Side-chain substitutions in a minibinder against an N-acetyltransferase domain-containing protein

The target was an N-acetyltransferase domain-containing protein, or one domain of it: MNRALPVVRLRVPTDEDAVAWHRIFDDPDVMEFHGGASAELSVYEELTARQRRHDAERGFCLWTMADDRGRVIGFTGAQPWPHEWGPSGEIEIGWRLGREFWGKGYATAAAQMTLERLRAAGVKSVVAMVRPGNERSISVTKRLGMELRETYPHPRFDEEALCFGLHL

The starting design was a minibinder of 86 residues: NSSRRVVKLSELREALREILEENAEDAEPDDEVFASFEANNGDLVASLLPATSAEEQYESIERIVRRYGTPETEIIVEYLPARRRR

The predicted pose of the binder on its target:
């Protein structure tokens, strides 16, 4: 009997999702390339609220990822690059999954869906900003057909942030 | 770029055969096919399937389209190489 096809569903994040994101990402392995420490709930409350505004203004955001049972897997999507350093003016794509959902194709499937939604919204190009040791995310950029375009000195770590690009 | 089609369920089997054939010369074991559509409730639905059998892909995609969509749902299928091609 063949295993059922894994289903990834994307939706605009709710206030309740902030709690789910907070819990899922309370894991040092998940946070290794995102500051290393668990963030407080208020960070996710602000992050999810910001994503609802992005959706209202642009038609895309960082979406909550859910499986076919409704479990929150993590988030994926796109937003304007929010920092003064790095690829100013670009739309960045990104993803972050709870540890138990790694290695199952969810990140690639969700990122590919993000690209399809951005194409439909008229976005012409995107970037993915990845820290150099994050081989899992680098593999995802490769699967999406993205190319390393440049690097930027990271403002907080002694490393060069990798900027992958893709024309839609 | 990789081969891509936007089709309804009735056209899906042929589309899958075509994209696998277009990529057969450069095929690698970890290549996949991306499938996606918008569900009736507005959710975006996606999956990745091994790039080995159009019939097995069809059966898997048909199942999820009938569960979340309709025969008229537009389905995006795209060949996704395991490694970037030059």
């Amino acid at each position: 009997m063949n295993r059922a096809l894994p289903v990834v569903r994307l939706r605009v994040p709710t206030d309740e999702d902030a709690v789910a994101w907070h819990r899922i990402f309370d894991d040092p392995d998940v946070m290794e390339f995102h500051g290393g420490a668990s963030a407080e709930l208020s960070v996710y409350e602000e992050l999810t609220a910001r994503q609802r505004r992005h959706d209202a203004e642009r038609g895309f955001c960082l979406w909550t990822m859910a499986d076919d049972r409704g479990r929150v897997i993590g988030f994926t999507g796109a937003q304007p690059w929010p920092h003064e350093w790095g690829p100013s003016g670009e739309i960045e794509i990104g993803w972050r999954l709870g540890r138990e959902f790694w290695g199952k194709g969810y990140a690639t499937a969700a990122a590919q869906m993000t690209l399809e939604r951005l194409r439909a919204a008229g976005v012409k190009s995107v970037v993915a900003m990845v820290r150099p040791g994050n081989e899992r995310s680098i593999s995802v950029t490769k699967r999406l057909g993205m190319e390393l375009r440049e690097t930027y000195p990271h403002p907080r770590f002694d490393e060069e942030a990798l900027c992958f690009g893709l024309h839609l | 770029n990789s081969s891509r089609r936007v089709v309804k369920l009735s056209e899906l089997r042929e589309a899958l055969r075509e994209i696998l054939e277009e990529n057969a010369e450069d095929a690698e074991p970890d290549d996949e096919v991306f499938a996606s559509f918008e569900a009736n409730n507005g959710d975006l639905v996606a999956s990745l399937l091994p790039a080995t059998s159009a019939e097995e892909q069809y059966e898997s995609i048909e199942r999820i389209v009938r569960r979340y969509g309709t025969p008229e749902t537009e389905i995006i299928v795209e060949y996704l190489p395991a490694r970037r091609r030059r």

The site combined a strand of the target, V8 to R11, with a helical face that included A109, Q112, M113 and E116. The binder's third strand paired with the target strand through backbone hydrogen bonds, from binder L44 to target L10 and from binder A46 to target V8. Side chains from the binder's strands covered the helical face, and salt bridges joined binder R4, E32 and D43 to target E116, R143 and R9, respectively.

All structures and binding outcomes described here were predicted by computer, not measured. In each round, a variant was compared with the best design so far, called the parent, and its substitutions were carried forward only if it ranked higher.

Round 1 changed L to P at position 48, in the binder's third strand, where leucine rested against target G105, T108 and A109. The substitution was predicted to be damaging and was dropped. The variant could not be placed on the target with confidence, so its contacts were unknown. Proline lacks an amide hydrogen and restricts the backbone, which may have distorted the pairing strand.

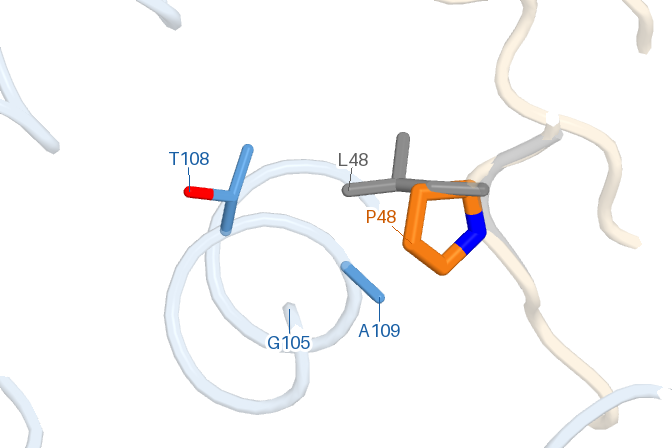
L to P at position 48, overlaid on the parent's pose near target G105, T108 and A109, with the old side chain gray, the new one orange and target residues blue. These views use one predicted model apiece and draw its polar contacts as dashes; only those that persist from model to model count as bonds in the text.

Round 2 combined D to K at position 43 with R to K at position 83. Binder D43 formed a salt bridge with target R9, whereas R83, in a binder loop, had no lasting contact. The result was a large predicted loss, and the parent stayed. No reliable pose emerged. Placing a positive charge beside target R9 was the likelier cause, although the substitutions were not tested separately.

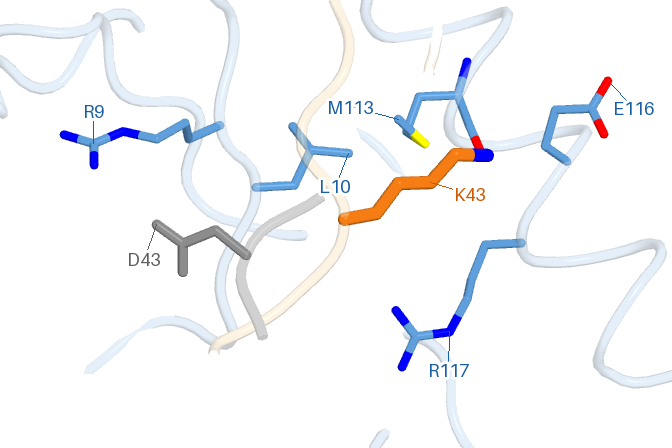
D to K at position 43, overlaid on the parent's pose, with target R9, L10, M113, E116 and R117.

Round 3 changed S to T at position 47, a third-strand residue that only grazed target L5 and P6. This was predicted to be strongly advantageous, and the variant became the parent. T47 hydrogen-bonded to the backbone of target P6 and lay against V7. Elsewhere, binder L44 reached target W63, and binder R67 and Y68 bonded to the backbone of target D68, with Y68 leaving target V7. Threonine keeps a hydroxyl, adds a methyl group and favors strand geometry, so it probably improved packing while steadying the strand.

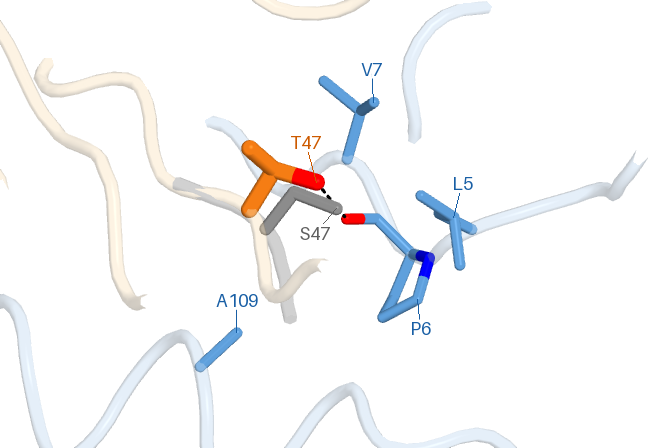
S to T at position 47, with target L5, P6, V7 and A109.

Round 4 paired F to I at position 34 with P to R at position 50. In the binder's second strand, F34 spanned target Q112, M113 and E116, while binder P50 touched target L5. A predicted loss followed, and neither was kept. I34 met target A109 and Q112 but missed M113 and E116, and R50 found no stable partner. Reduced coverage of the helix, the lost L5 contact or both could have been responsible.

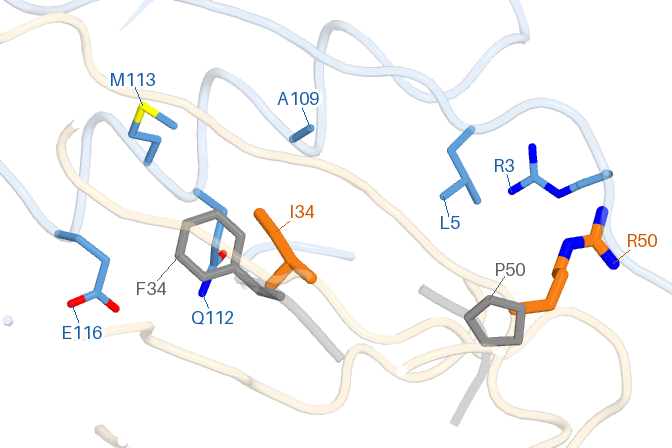
F to I at position 34 and P to R at position 50, with target L5, A109, Q112, M113 and E116.

Round 5 changed F to N at position 34, replacing the same ring on the helix, and R to V at position 83, which had no settled contact. The pair was predicted to be severely damaging and was discarded. N34 touched only target Q112, V83 met target K142 and R143, and binder A46 lost target M113. Together with round 4, this suggested that the helical face favored a broad nonpolar side chain at position 34, though neither round isolated it.

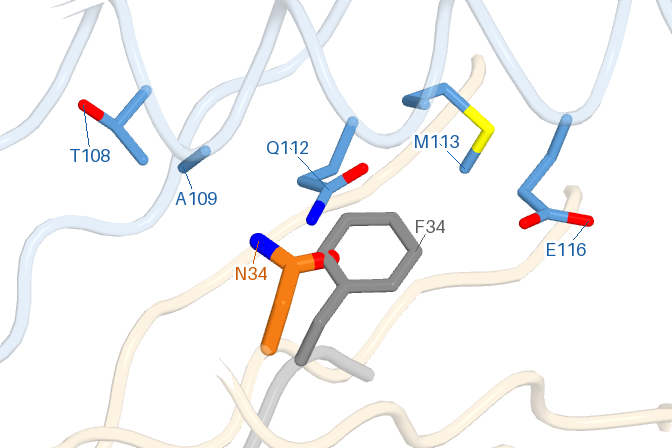
F to N at position 34, with target T108, A109, Q112, M113 and E116.

Round 6 made two third-strand substitutions, A to V at position 46 and L to Y at position 48. A46 paired with target V8 and touched M113, while L48 lay on target T108 and A109. The predicted loss was large, leaving the parent in place. No dependable pose was found. Both replacements added bulk and may have crowded the strand against the target helix.

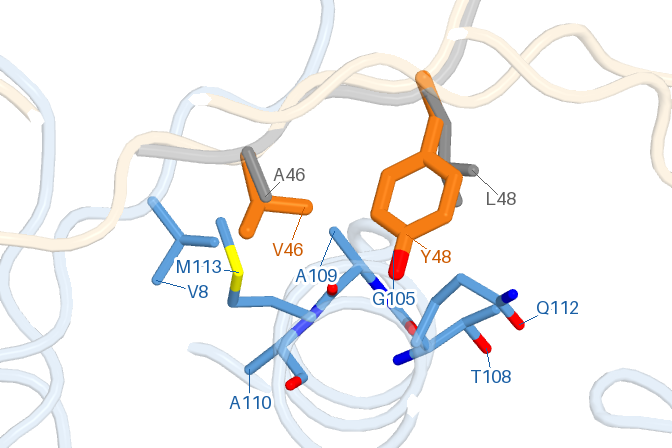
A to V at position 46 and L to Y at position 48, overlaid on the parent's pose, with target V8, G105, T108, A109 and M113.

Round 7 combined S to D at position 60 with E to L at position 78. S60, in the binder's second helix, had no persistent contact. E78, in its fourth strand, hydrogen-bonded to target Q112 but sat near the like charge of target E116. The pair gave a large predicted gain, and both entered the parent. D60 formed a salt bridge with target R3 and touched L5, while L78 packed against target Q112. The new charge pair, relief of repulsion and nonpolar packing could each have contributed.

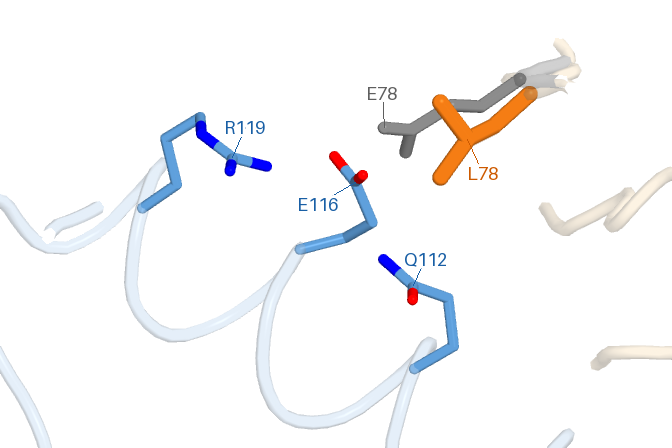
E to L at position 78, with target Q112, E116 and R119.

Round 8 changed R to P at position 84, a binder loop residue that lay against target E147 and formed a salt bridge with it. Proline was predicted to be damaging and was not retained. It touched target K142 instead, which apparently did not compensate for the missing charge pair.

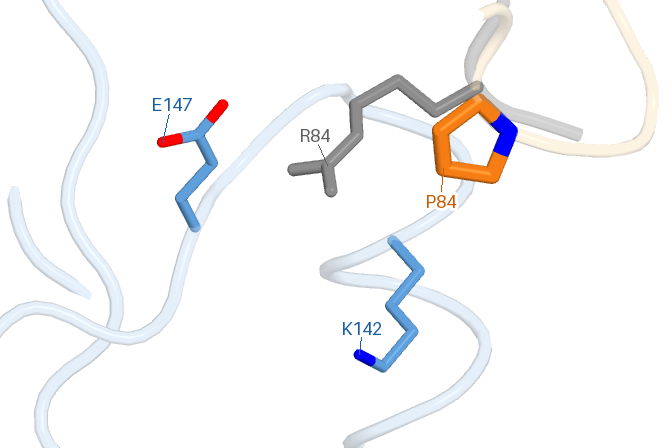
R to P at position 84, with target K142 and E147.

Round 9 changed L to S at position 78, where leucine rested on target Q112. A large predicted loss kept leucine in the parent. Serine scarcely reached Q112, and binder A46 lost contact with target A109. Because serine is also uncharged, avoiding repulsion from target E116 seemed insufficient by itself. Leucine's nonpolar bulk probably mattered as well.

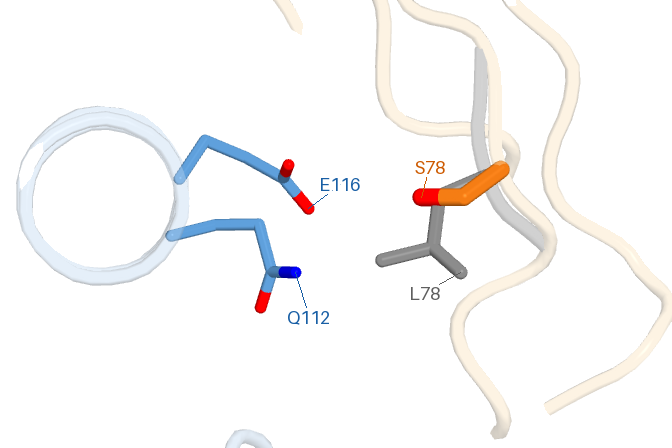
L to S at position 78, with target Q112 and E116.

Round 10 paired R to K at position 4 with P to A at position 50. R4, in the binder's first strand, formed a salt bridge with target E116 near the positive R119, and P50 only brushed target L5. The variant was set aside as a predicted loss. K4 kept the salt bridge, A50 had no regular contact, binder T47 left target V7, and contacts around target R143 and E147 rearranged. These mixed changes identified no single cause.

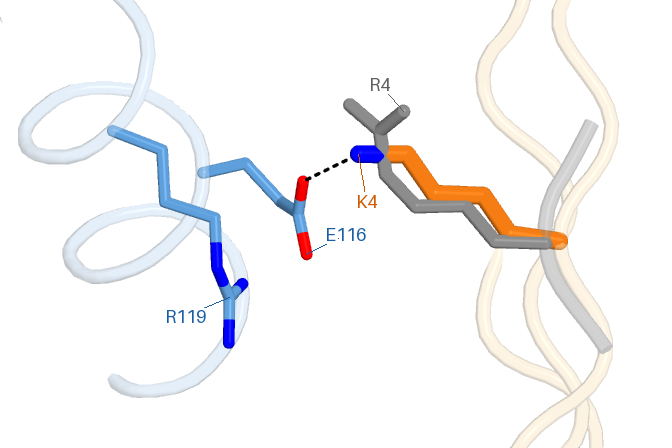
R to K at position 4, with target E116 and R119.

Round 11 changed L to E at position 44 and D to E at position 60. L44 paired with target L10 and packed against W63 and M113, while D60 engaged target R3 and L5. The combination was predicted to be highly damaging and was rejected. E44 kept the backbone pairing and touched target M113 and R117 but not W63, and E60 held neither former contact. A charge in a largely nonpolar patch was plausibly costly, but so was the broken salt bridge.

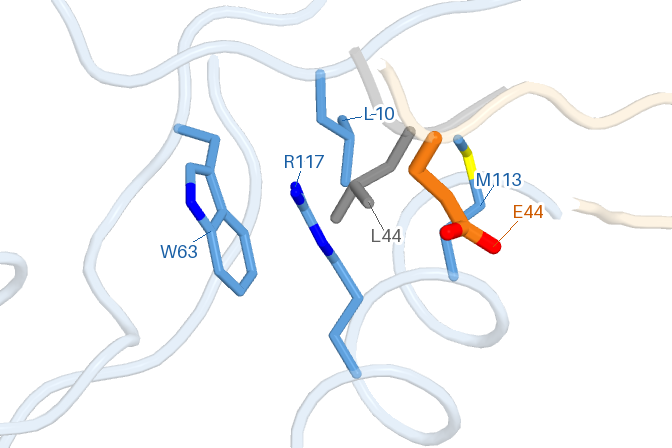
L to E at position 44, with target L10, W63, M113 and R117.

Round 12 changed L to F at position 48, where leucine contacted target G105, T108 and A109. The predicted loss was large, and leucine stayed. The ring touched target P6, G105, Y106 and A109, while binder F34, L44 and A46 each lost a contact with the target helix. As tyrosine may have done in round 6, the aromatic ring seemed to fit only at its neighbors' expense.

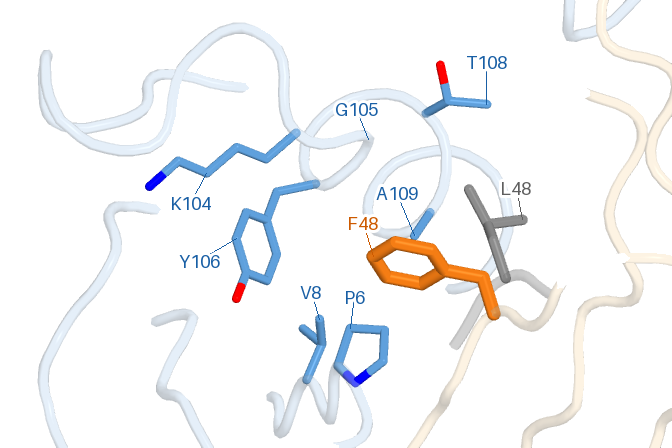
L to F at position 48, with target P6, G105, Y106, T108 and A109.

Round 13 changed Y to F at position 68, in the binder's second helix. The tyrosine leaned on target R9 and hydrogen-bonded to the backbone of target D68. The substitution was predicted to be tolerated, with essentially no change, so the parent was retained. F68 touched both target residues, and binder R67 gained a salt bridge with target D68. The hydroxyl was apparently dispensable, or its removal was offset by that bridge.

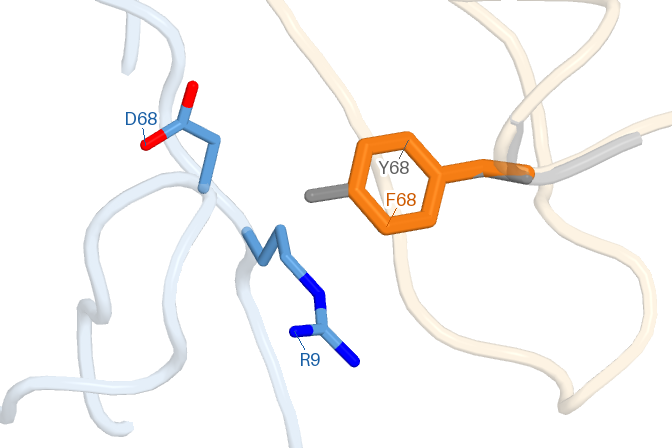
Y to F at position 68, with target R9 and D68.

Round 14 changed A to W at position 46, where alanine paired with target V8 and touched A109 and M113. Tryptophan was predicted to be very damaging and was not adopted. It spread over target P6, V7, V8, G105, Y106 and A109 and bonded to the backbone of K104, but the binder shifted. Binder L44 now paired with target V8, binder E32 lost its salt bridge, and binder F34 left target M113 and E116. The side chain was probably too large for the original arrangement.

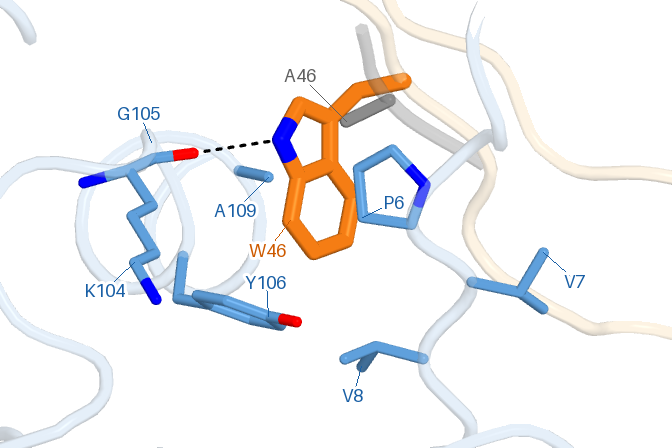
A to W at position 46, with the parent overlaid on the variant's pose near target P6, V7, V8, K104, Y106 and A109.

Round 15 changed A to Y at position 46, replacing the same methyl group beside target A109 and M113. The variant was dropped with a large predicted loss. Y46 kept the backbone pairing, contacted target V8, L10, A109, A110 and M113, and bonded to the backbone of target Y106 and A110. However, binder F34, T47 and L48 each gave up a contact. Extra contacts at one position seemed a poor exchange for the close fit that alanine allowed around it.

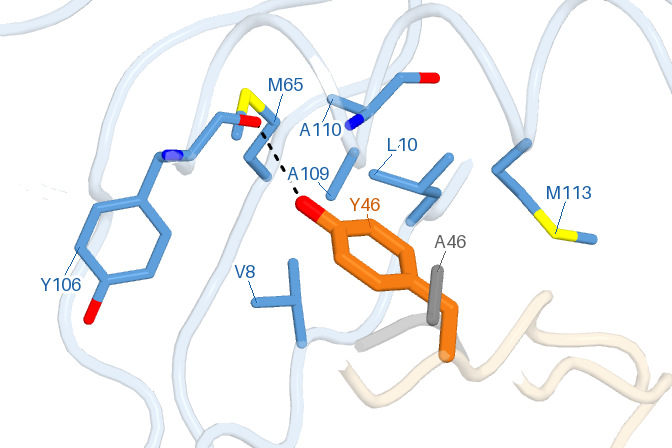
A to Y at position 46, with target V8, L10, Y106, A109, A110 and M113.

Round 16 changed S to G at position 36, a second-strand residue that lay against target M113. Glycine was predicted to be advantageous and was carried forward. It hardly touched M113, while binder L44 regained packing against target L10 and binder T47 lost its hydrogen bond to target P6. Removing a polar side chain beside methionine may have let the sheet settle, but the contacts did not clearly explain the gain.

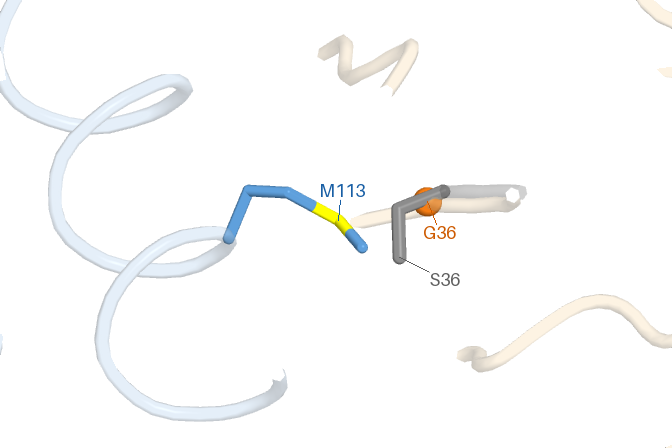
S to G at position 36, with target M113.

Round 17 combined G to Q at position 36 with I to F at position 76. G36 just reached target M113, and I76, in the binder's fourth strand, rested on target E116. The outcome was a large predicted loss, and neither was kept. Q36 grazed M113 and E116, and F76 stayed on E116. Binder T47 recovered its hydrogen bond, but binder R4 and F34 lost their hold on E116, and binder L44 left target W63. Bulk from either substitution may have displaced these neighbors.

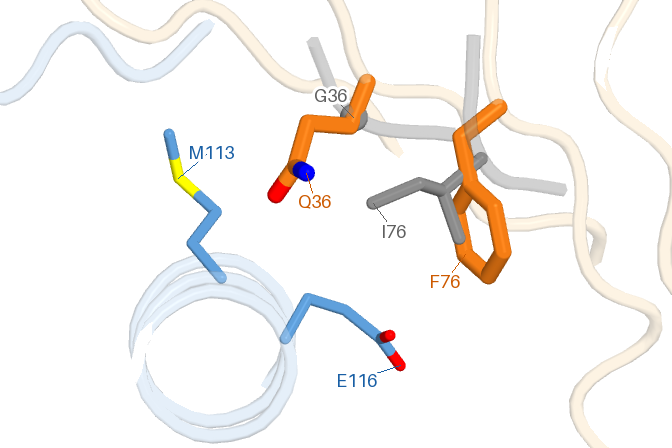
G to Q at position 36 and I to F at position 76, with target M113 and E116.

The best design overall was the variant from round 16: NSSRRVVKLSELREALREILEENAEDAEPDDEVFAGFEANNGDLVATLLPATSAEEQYEDIERIVRRYGTPETEIIVLYLPARRRR

It carried S to G at position 36, S to T at position 47, S to D at position 60 and E to L at position 78. Its predicted gain over the start was large, and its interface was modelled with confidence. In that structure, binder T47 still touched target V7 and binder D60 still touched target L5, but the salt bridge to target R3 was no longer evident.

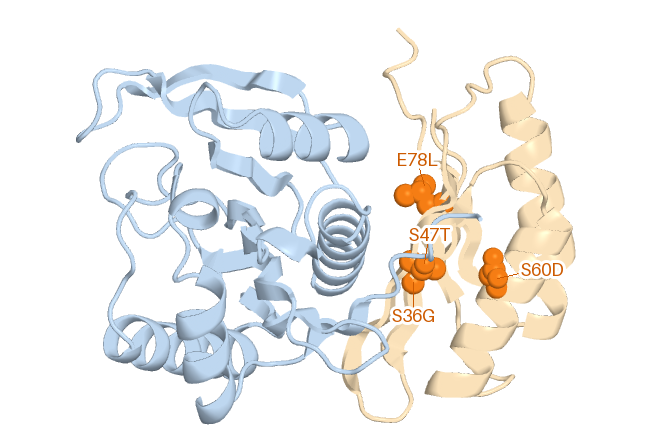
The final complex, with the target pale blue, the binder pale orange and the side chains that differ from the start as orange spheres.

Against this target, the predictions favored a binder strand paired with target V8 and L10 and fitted with side chains of closely matched size: nonpolar leucine at 44, small alanine at 46, threonine at 47 and leucine at 48. Over the target helix, they favored leucine at binder position 78, glycine at 36 and probably phenylalanine at 34. Around this core, the preferred designs had arginine at 84 facing target E147, arginine at 4 and isoleucine at 76 facing target E116, and aspartate at 43 and 60. The evidence for positions 4, 34, 43, 44, 60 and 76 came only from paired substitutions and was therefore less certain. Position 68 accepted tyrosine or phenylalanine.

The predictions disfavored aromatic residues at binder positions 46 and 48, proline at 48 or 84, and a small polar residue at 78. More tentatively, they argued against a positive charge at 43, a negative charge at 44 and added bulk at 36 or 76. Throughout, they favored side chains that left their neighbors seated on the target over larger ones that made more contacts of their own.